The target is a YcaO domain-containing protein from Thermomonosporaceae, possibly just one domain of it. Its binding site consists of β-strands rich in aromatic and aliphatic residues, bordered by loops and part of a helix.

Target sequence: MRHLDLLAVALKARGWRYVRLYGSGEFAVPVPLLWVYASGVTDDAGALVSVLATSGGAWGYHDARWGRYGFLAPCGDAKAAAERVDRFLKQRLFPGTW

The binder is a nanobody, with this starting sequence: EVQLVESGGGLVQPGGSLTLSCAASGFTFILPLMAWYRQAPGKKRELVAGILVPGVTVYMDSVKGRFTISRDNAKNSVYLQMNSLRAEDTAVYYCATSENDGANPFYESDYSLWGQGTLVTVSS

Numbering is sequential along each chain and follows no antibody scheme. All structures and binding effects here are computed, and would need to be confirmed by experiment.

At the outset, the binder's CDR1 and CDR2 loops cover target V19, W35, Y37 and L48, while CDR3 runs along the target strand from R17 to L21. Each mutant is made from the best sequence so far, called the working design, and compared with it.

Under I30P, L33F and A103G, predicted binding to the target is essentially unaffected. In CDR1, P30 keeps target T42 but gives up V41, while F33 newly reaches target V19. In CDR3, G103 preserves the backbone hydrogen bond with target R20, though binder D101 loses its salt bridge to target R17. Gains and losses may cancel, and the starting sequence remains the working design.

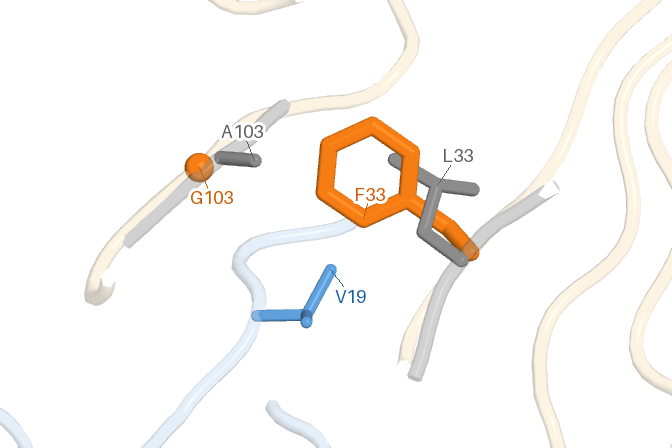
A103G and L33F are shown with target V19, with old side chains gray, new ones orange and target residues blue. Throughout, dashed lines are the polar contacts of just the one model drawn; the text follows the consensus of the predictions, so the two can differ.

With D101L, the modelled hold of the binder on the target loosens. The CDR3 aspartate forms salt bridges with target K12 and R17 and lies against Y18. Leucine offers neither charge nor side-chain hydrogen bonds, a likely handicap here, although the mutant cannot be placed reliably enough to read its contacts.

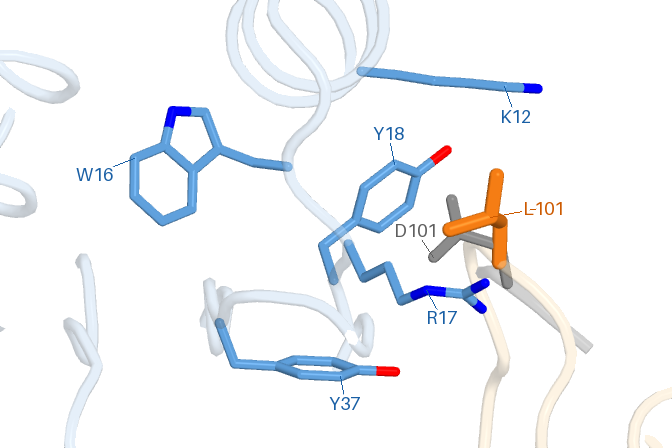
D101L is shown with target K12, R17 and Y18.

Predicted binding after I30P, N100D and F106L is on par with that of the working design. P30 again loses target V41, and position 100 only grazes target R17 as either residue. In CDR3, L106 meets target F27 and V29 as phenylalanine does, suggesting that the ring is dispensable. None of these mutations is kept.

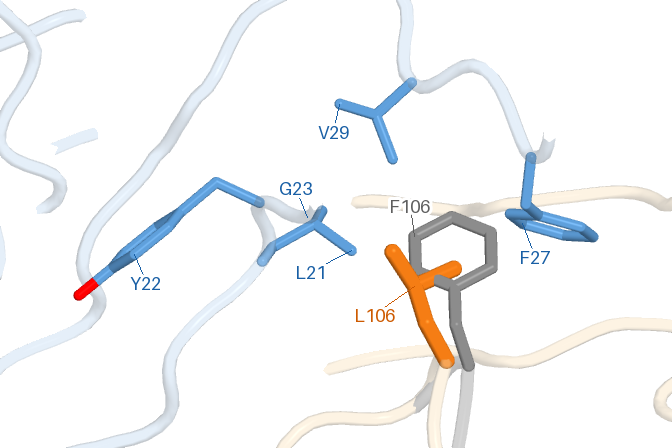
F106L is shown with target L21, F27 and V29.

Under D101W, computed binding to the target is far worse. No dependable bound structure emerges. Tryptophan, like leucine, cannot form the salt bridges to target K12 and R17, and its greater bulk may explain the larger penalty.

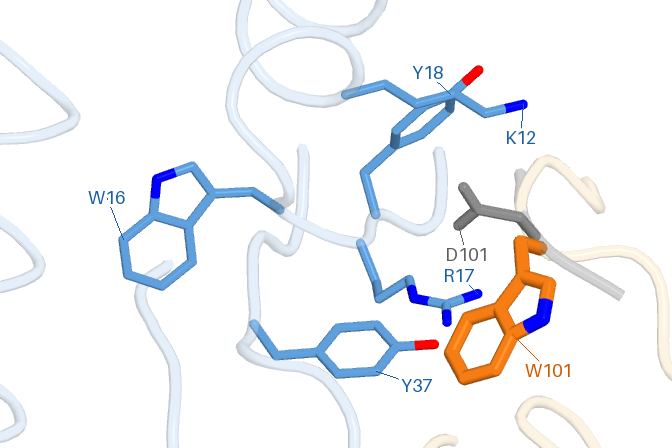
D101W appears beside target K12, R17 and Y18.

With D101N, the binder's hold is predicted to tighten. The salt bridges disappear, but asparagine still rests against target R17 and Y18 and adds a hydrogen bond to the Y18 backbone. The position therefore seems to need a compact polar group more than a negative charge. This mutant becomes the working design.

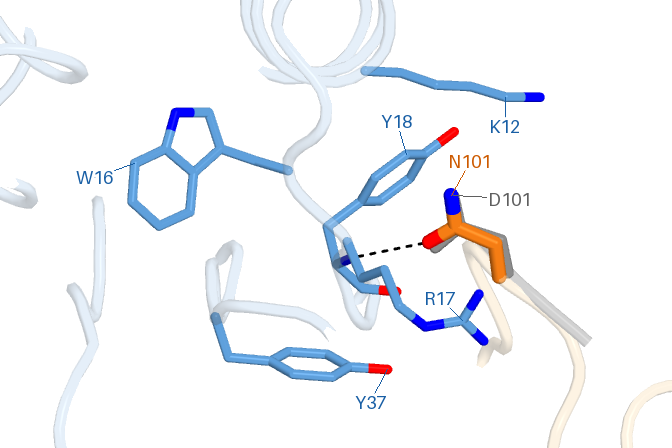
D101N appears among target K12, W16, R17 and Y18.

Binding after F29M, V58L and F106D is expected to be worse than that of the working design. In CDR1, M29 only brushes target G40, and in CDR2, position 58 shifts from target L21 to F27. D106 hydrogen-bonds to target S24 and keeps F27, but leaves L21, Y22 and V29 and lies against E26. Repulsion between these acids is plausible, but the mutations' effects cannot be separated.

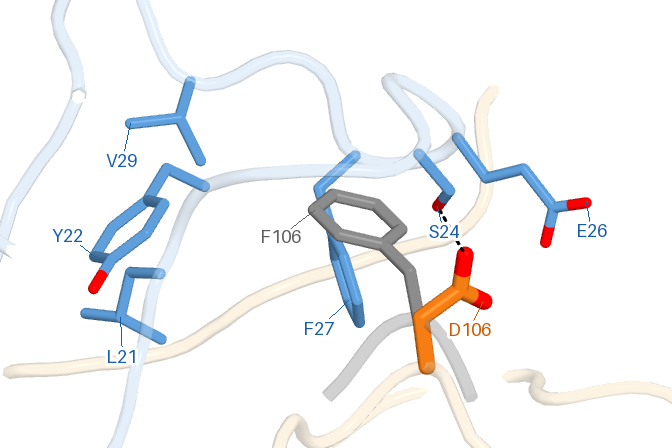
F106D is drawn with target S24, E26 and F27.

Under P54L, N101S and Y107F, predicted binding is far worse. In the working design, P54 of CDR2 sits against target W35, N101 bonds to the target Y18 backbone, and Y107 of CDR3 touches target S24. The mutant has no trustworthy placement, so its contacts cannot reveal which change is responsible.

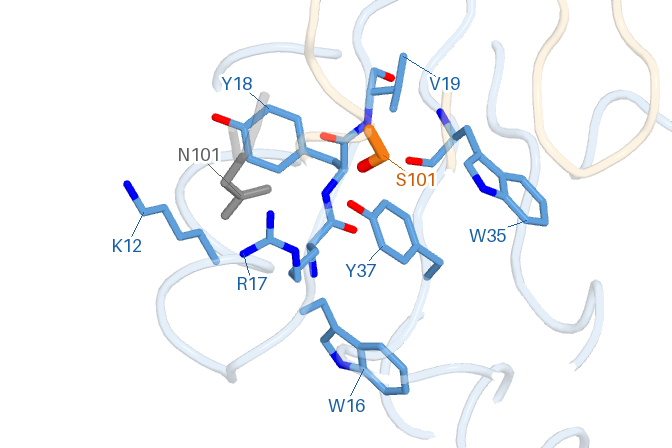
N101S is laid onto the working design's pose, near target R17 and Y18.

With F106L alone, the computed hold on the target is about unchanged. Leucine retains target L21 and F27 while releasing Y22 and V29, and elsewhere binder N73 gains a hydrogen bond to target D43. The ring's wider reach apparently adds little. The working design stays as it is.

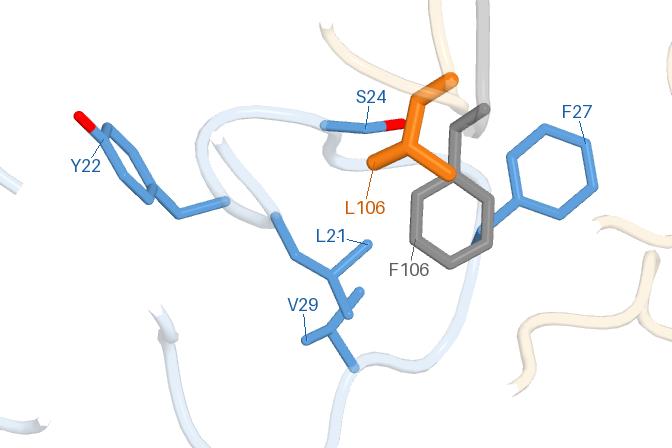
F106L is drawn with target L21, Y22, F27 and V29.

Predicted binding after A103L is far worse than that of the working design. A103 pairs backbone to backbone with target R20, an arrangement that brings the chains close together. A larger side chain may be hard to accommodate there, though the mutant yields no reliable complex in which to check this.

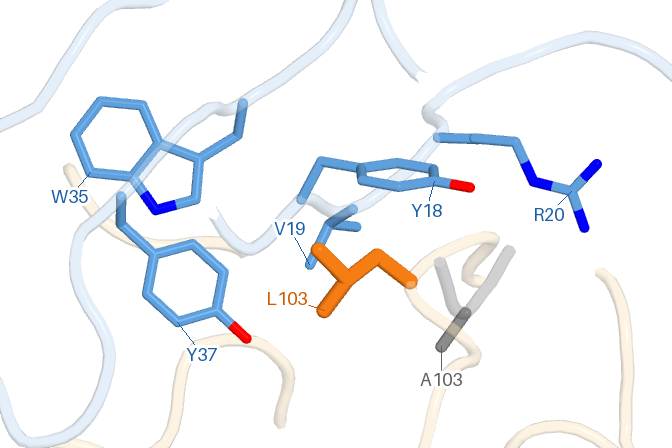
A103L is laid onto the working design's pose, near target Y18, V19 and R20.

Under F106V, modelled binding to the target is essentially unaffected. Valine keeps target F27 but no longer reaches L21, Y22 or V29. Again, shedding nonpolar contact at this position seems to cost little, and the mutation is not carried forward.

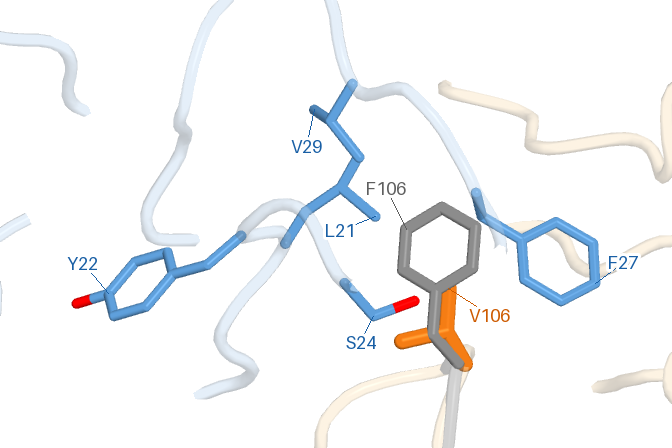
F106V is shown with target L21, Y22, F27 and V29.

With P32L, the binder's predicted hold loosens. This CDR1 proline rests on target Y37, and leucine reaches W35 as well. However, binder F29 loses target G40, and binder V56 loses target L48. Proline's compact, rigid ring may help seat the surrounding loops.

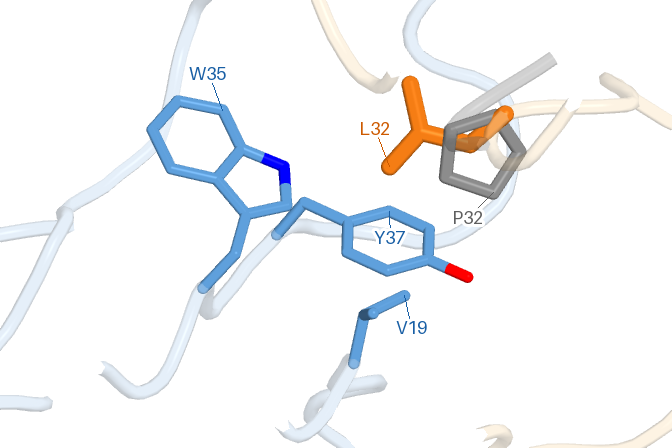
P32L appears with target V19, W35 and Y37.

Binding after F106G is computed to be better than that of the working design. Phenylalanine's packing against target L21, Y22, F27 and V29 gives way to glancing contact with S24, E26 and F27. Meanwhile binder P32 and L52 gain target W35, and framework L47 reaches target E26, although contacts with target G40, D43 and D44 are lost. Glycine may let CDR3 adopt a shape that seats the binder better. F106G joins D101N in the working design.

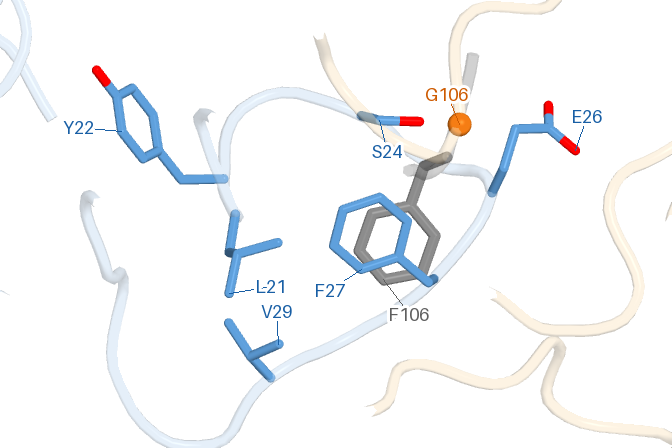
F106G appears with target L21, S24, E26 and F27.

Under G102L, predicted binding to the target is far worse. The backbone of this CDR3 glycine hydrogen-bonds with target Y18 and R20. Leucine may disturb that geometry without supplying anything in return, but the mutant's position on the target is too uncertain to tell.

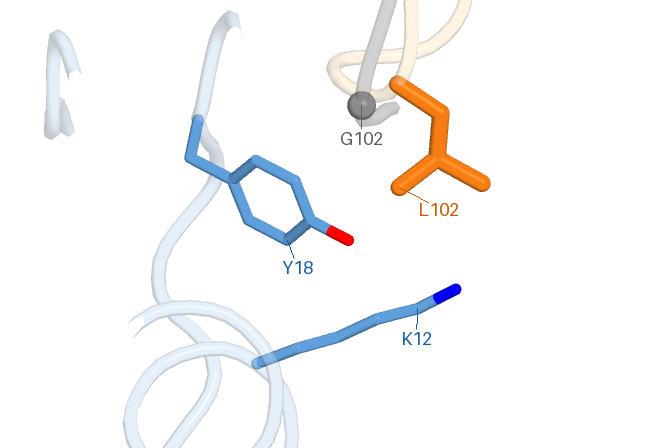
G102L is shown beside target K12 and Y18.

With N100Q, N101S and P105A, the binder's hold is expected to loosen. Q100 loses a marginal contact with target R17, and S101 keeps the hydrogen bond to the target Y18 backbone but no longer packs against that residue. A105 gains a backbone bond with target R20 while surrendering proline's contacts with V19, L21 and F27. Reduced packing along CDR3 is a reasonable explanation, though no single mutation can be blamed.

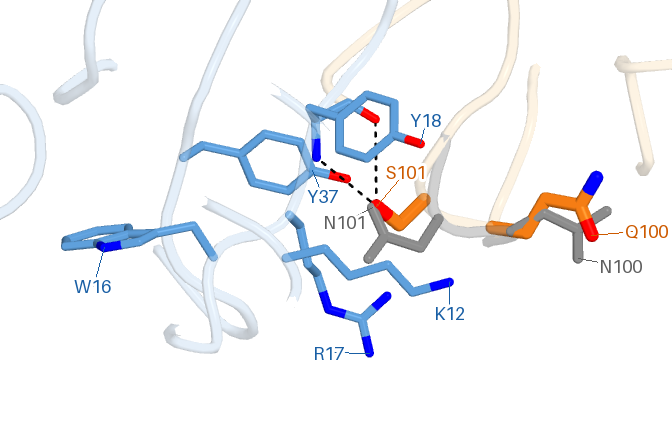
N101S and N100Q are drawn with target K12, R17 and Y18.

Modelled binding after A103Y is far worse than that of the working design. Tyrosine preserves the backbone bond with target R20 and adds contact with V19, yet binder I30, L47 and V56 lose target T42, E26 and L48, respectively. Taken with A103L, this suggests that bulk here pushes the rest of the binder out of position.

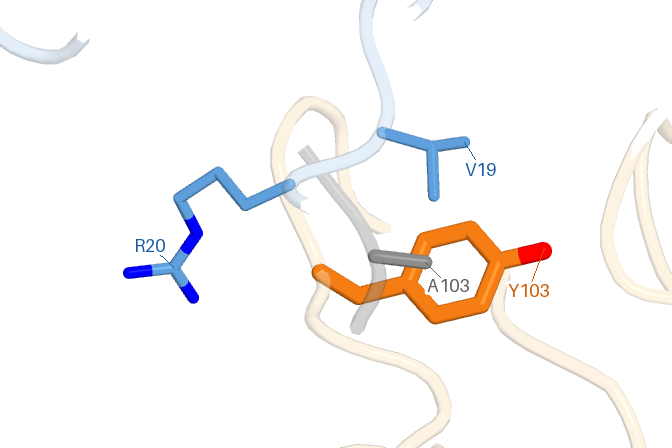
A103Y is drawn beside target V19 and R20.

Under P54Y, N101D and Y107T, computed binding is far worse. The mutations replace the proline on target W35, the asparagine bonded to target Y18, and the tyrosine that now bonds to the target G23 backbone. No credible complex shows what takes their place. Aspartate at 101 still allows a defined complex in the starting design, so the changes at 54 or 107 probably contribute.

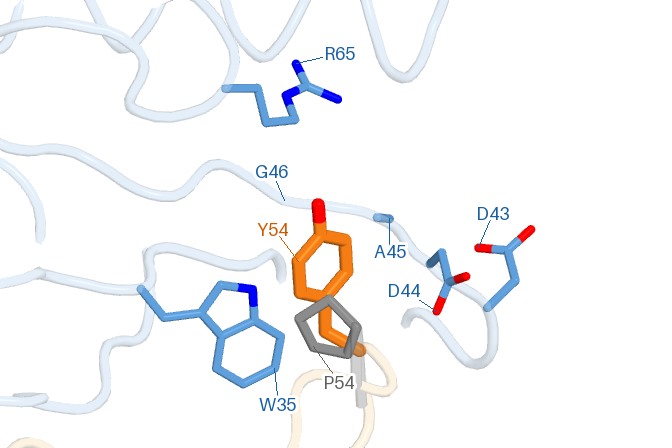
P54Y is shown with target W35, D43 and D44.

With E99Q, G102W and P105L, the predicted hold of the binder on the target tightens. Q99 loses a backbone hydrogen bond to target R17. W102 gives up glycine's backbone bonds, but lies against target K12 and Y18 and bonds to the W16 backbone, while binder N101 and A103 take over the pairing with target Y18. L105 leaves target V19, keeps L21 and F27, and adds a backbone bond with R20. This rearrangement may explain why tryptophan is accommodated where leucine alone is not, although the gain belongs to the mutations as a set. All three are kept.

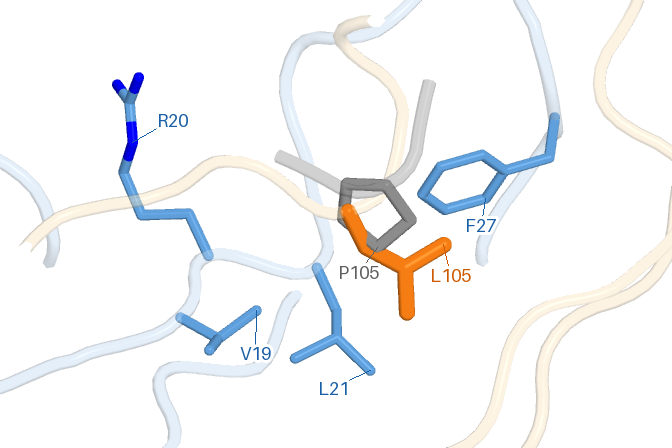
P105L is shown with target V19, R20, L21 and F27.

The best design of the series thus carries E99Q, D101N, G102W, P105L and F106G. Its predicted binding is far better than that of the starting design, and its interface is modelled with confidence.

Final sequence: EVQLVESGGGLVQPGGSLTLSCAASGFTFILPLMAWYRQAPGKKRELVAGILVPGVTVYMDSVKGRFTISRDNAKNSVYLQMNSLRAEDTAVYYCATSQNNWANLGYESDYSLWGQGTLVTVSS

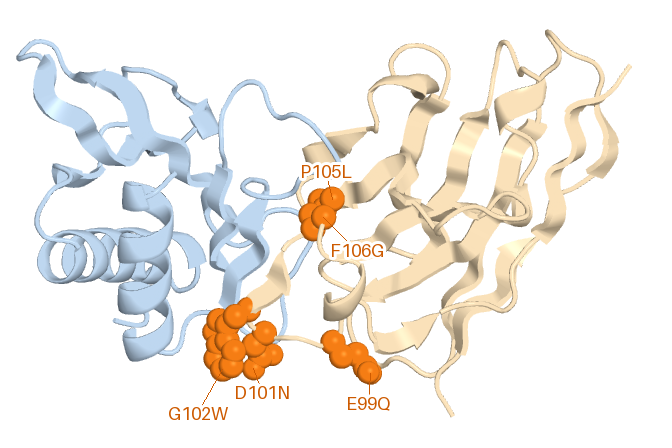
The whole final complex is shown with the target pale blue, the binder pale orange and the side chains that differ from the start as orange spheres.

For this target, the predictions favor a CDR3 whose backbone pairs with target Y18 and R20. Along that stretch of the binder, they prefer a compact, neutral hydrogen-bonding residue, asparagine, at 101 and a small residue at 103. Binder W102 against target K12 and Y18, and binder L105 against target L21 and F27, are favored in combination with Q99. At 106, glycine does better than the hydrophobic side chains tried. Outside CDR3, binder P32, L52, V53 and P54 supply nonpolar cover for the patch around target W35.

The predictions argue against large hydrophobic residues at binder position 101, bulk at 103, and leucine as a lone change at 32 or 102. They also favor retaining P54 and Y107, with less certainty, since those residues change only together and alongside position 101.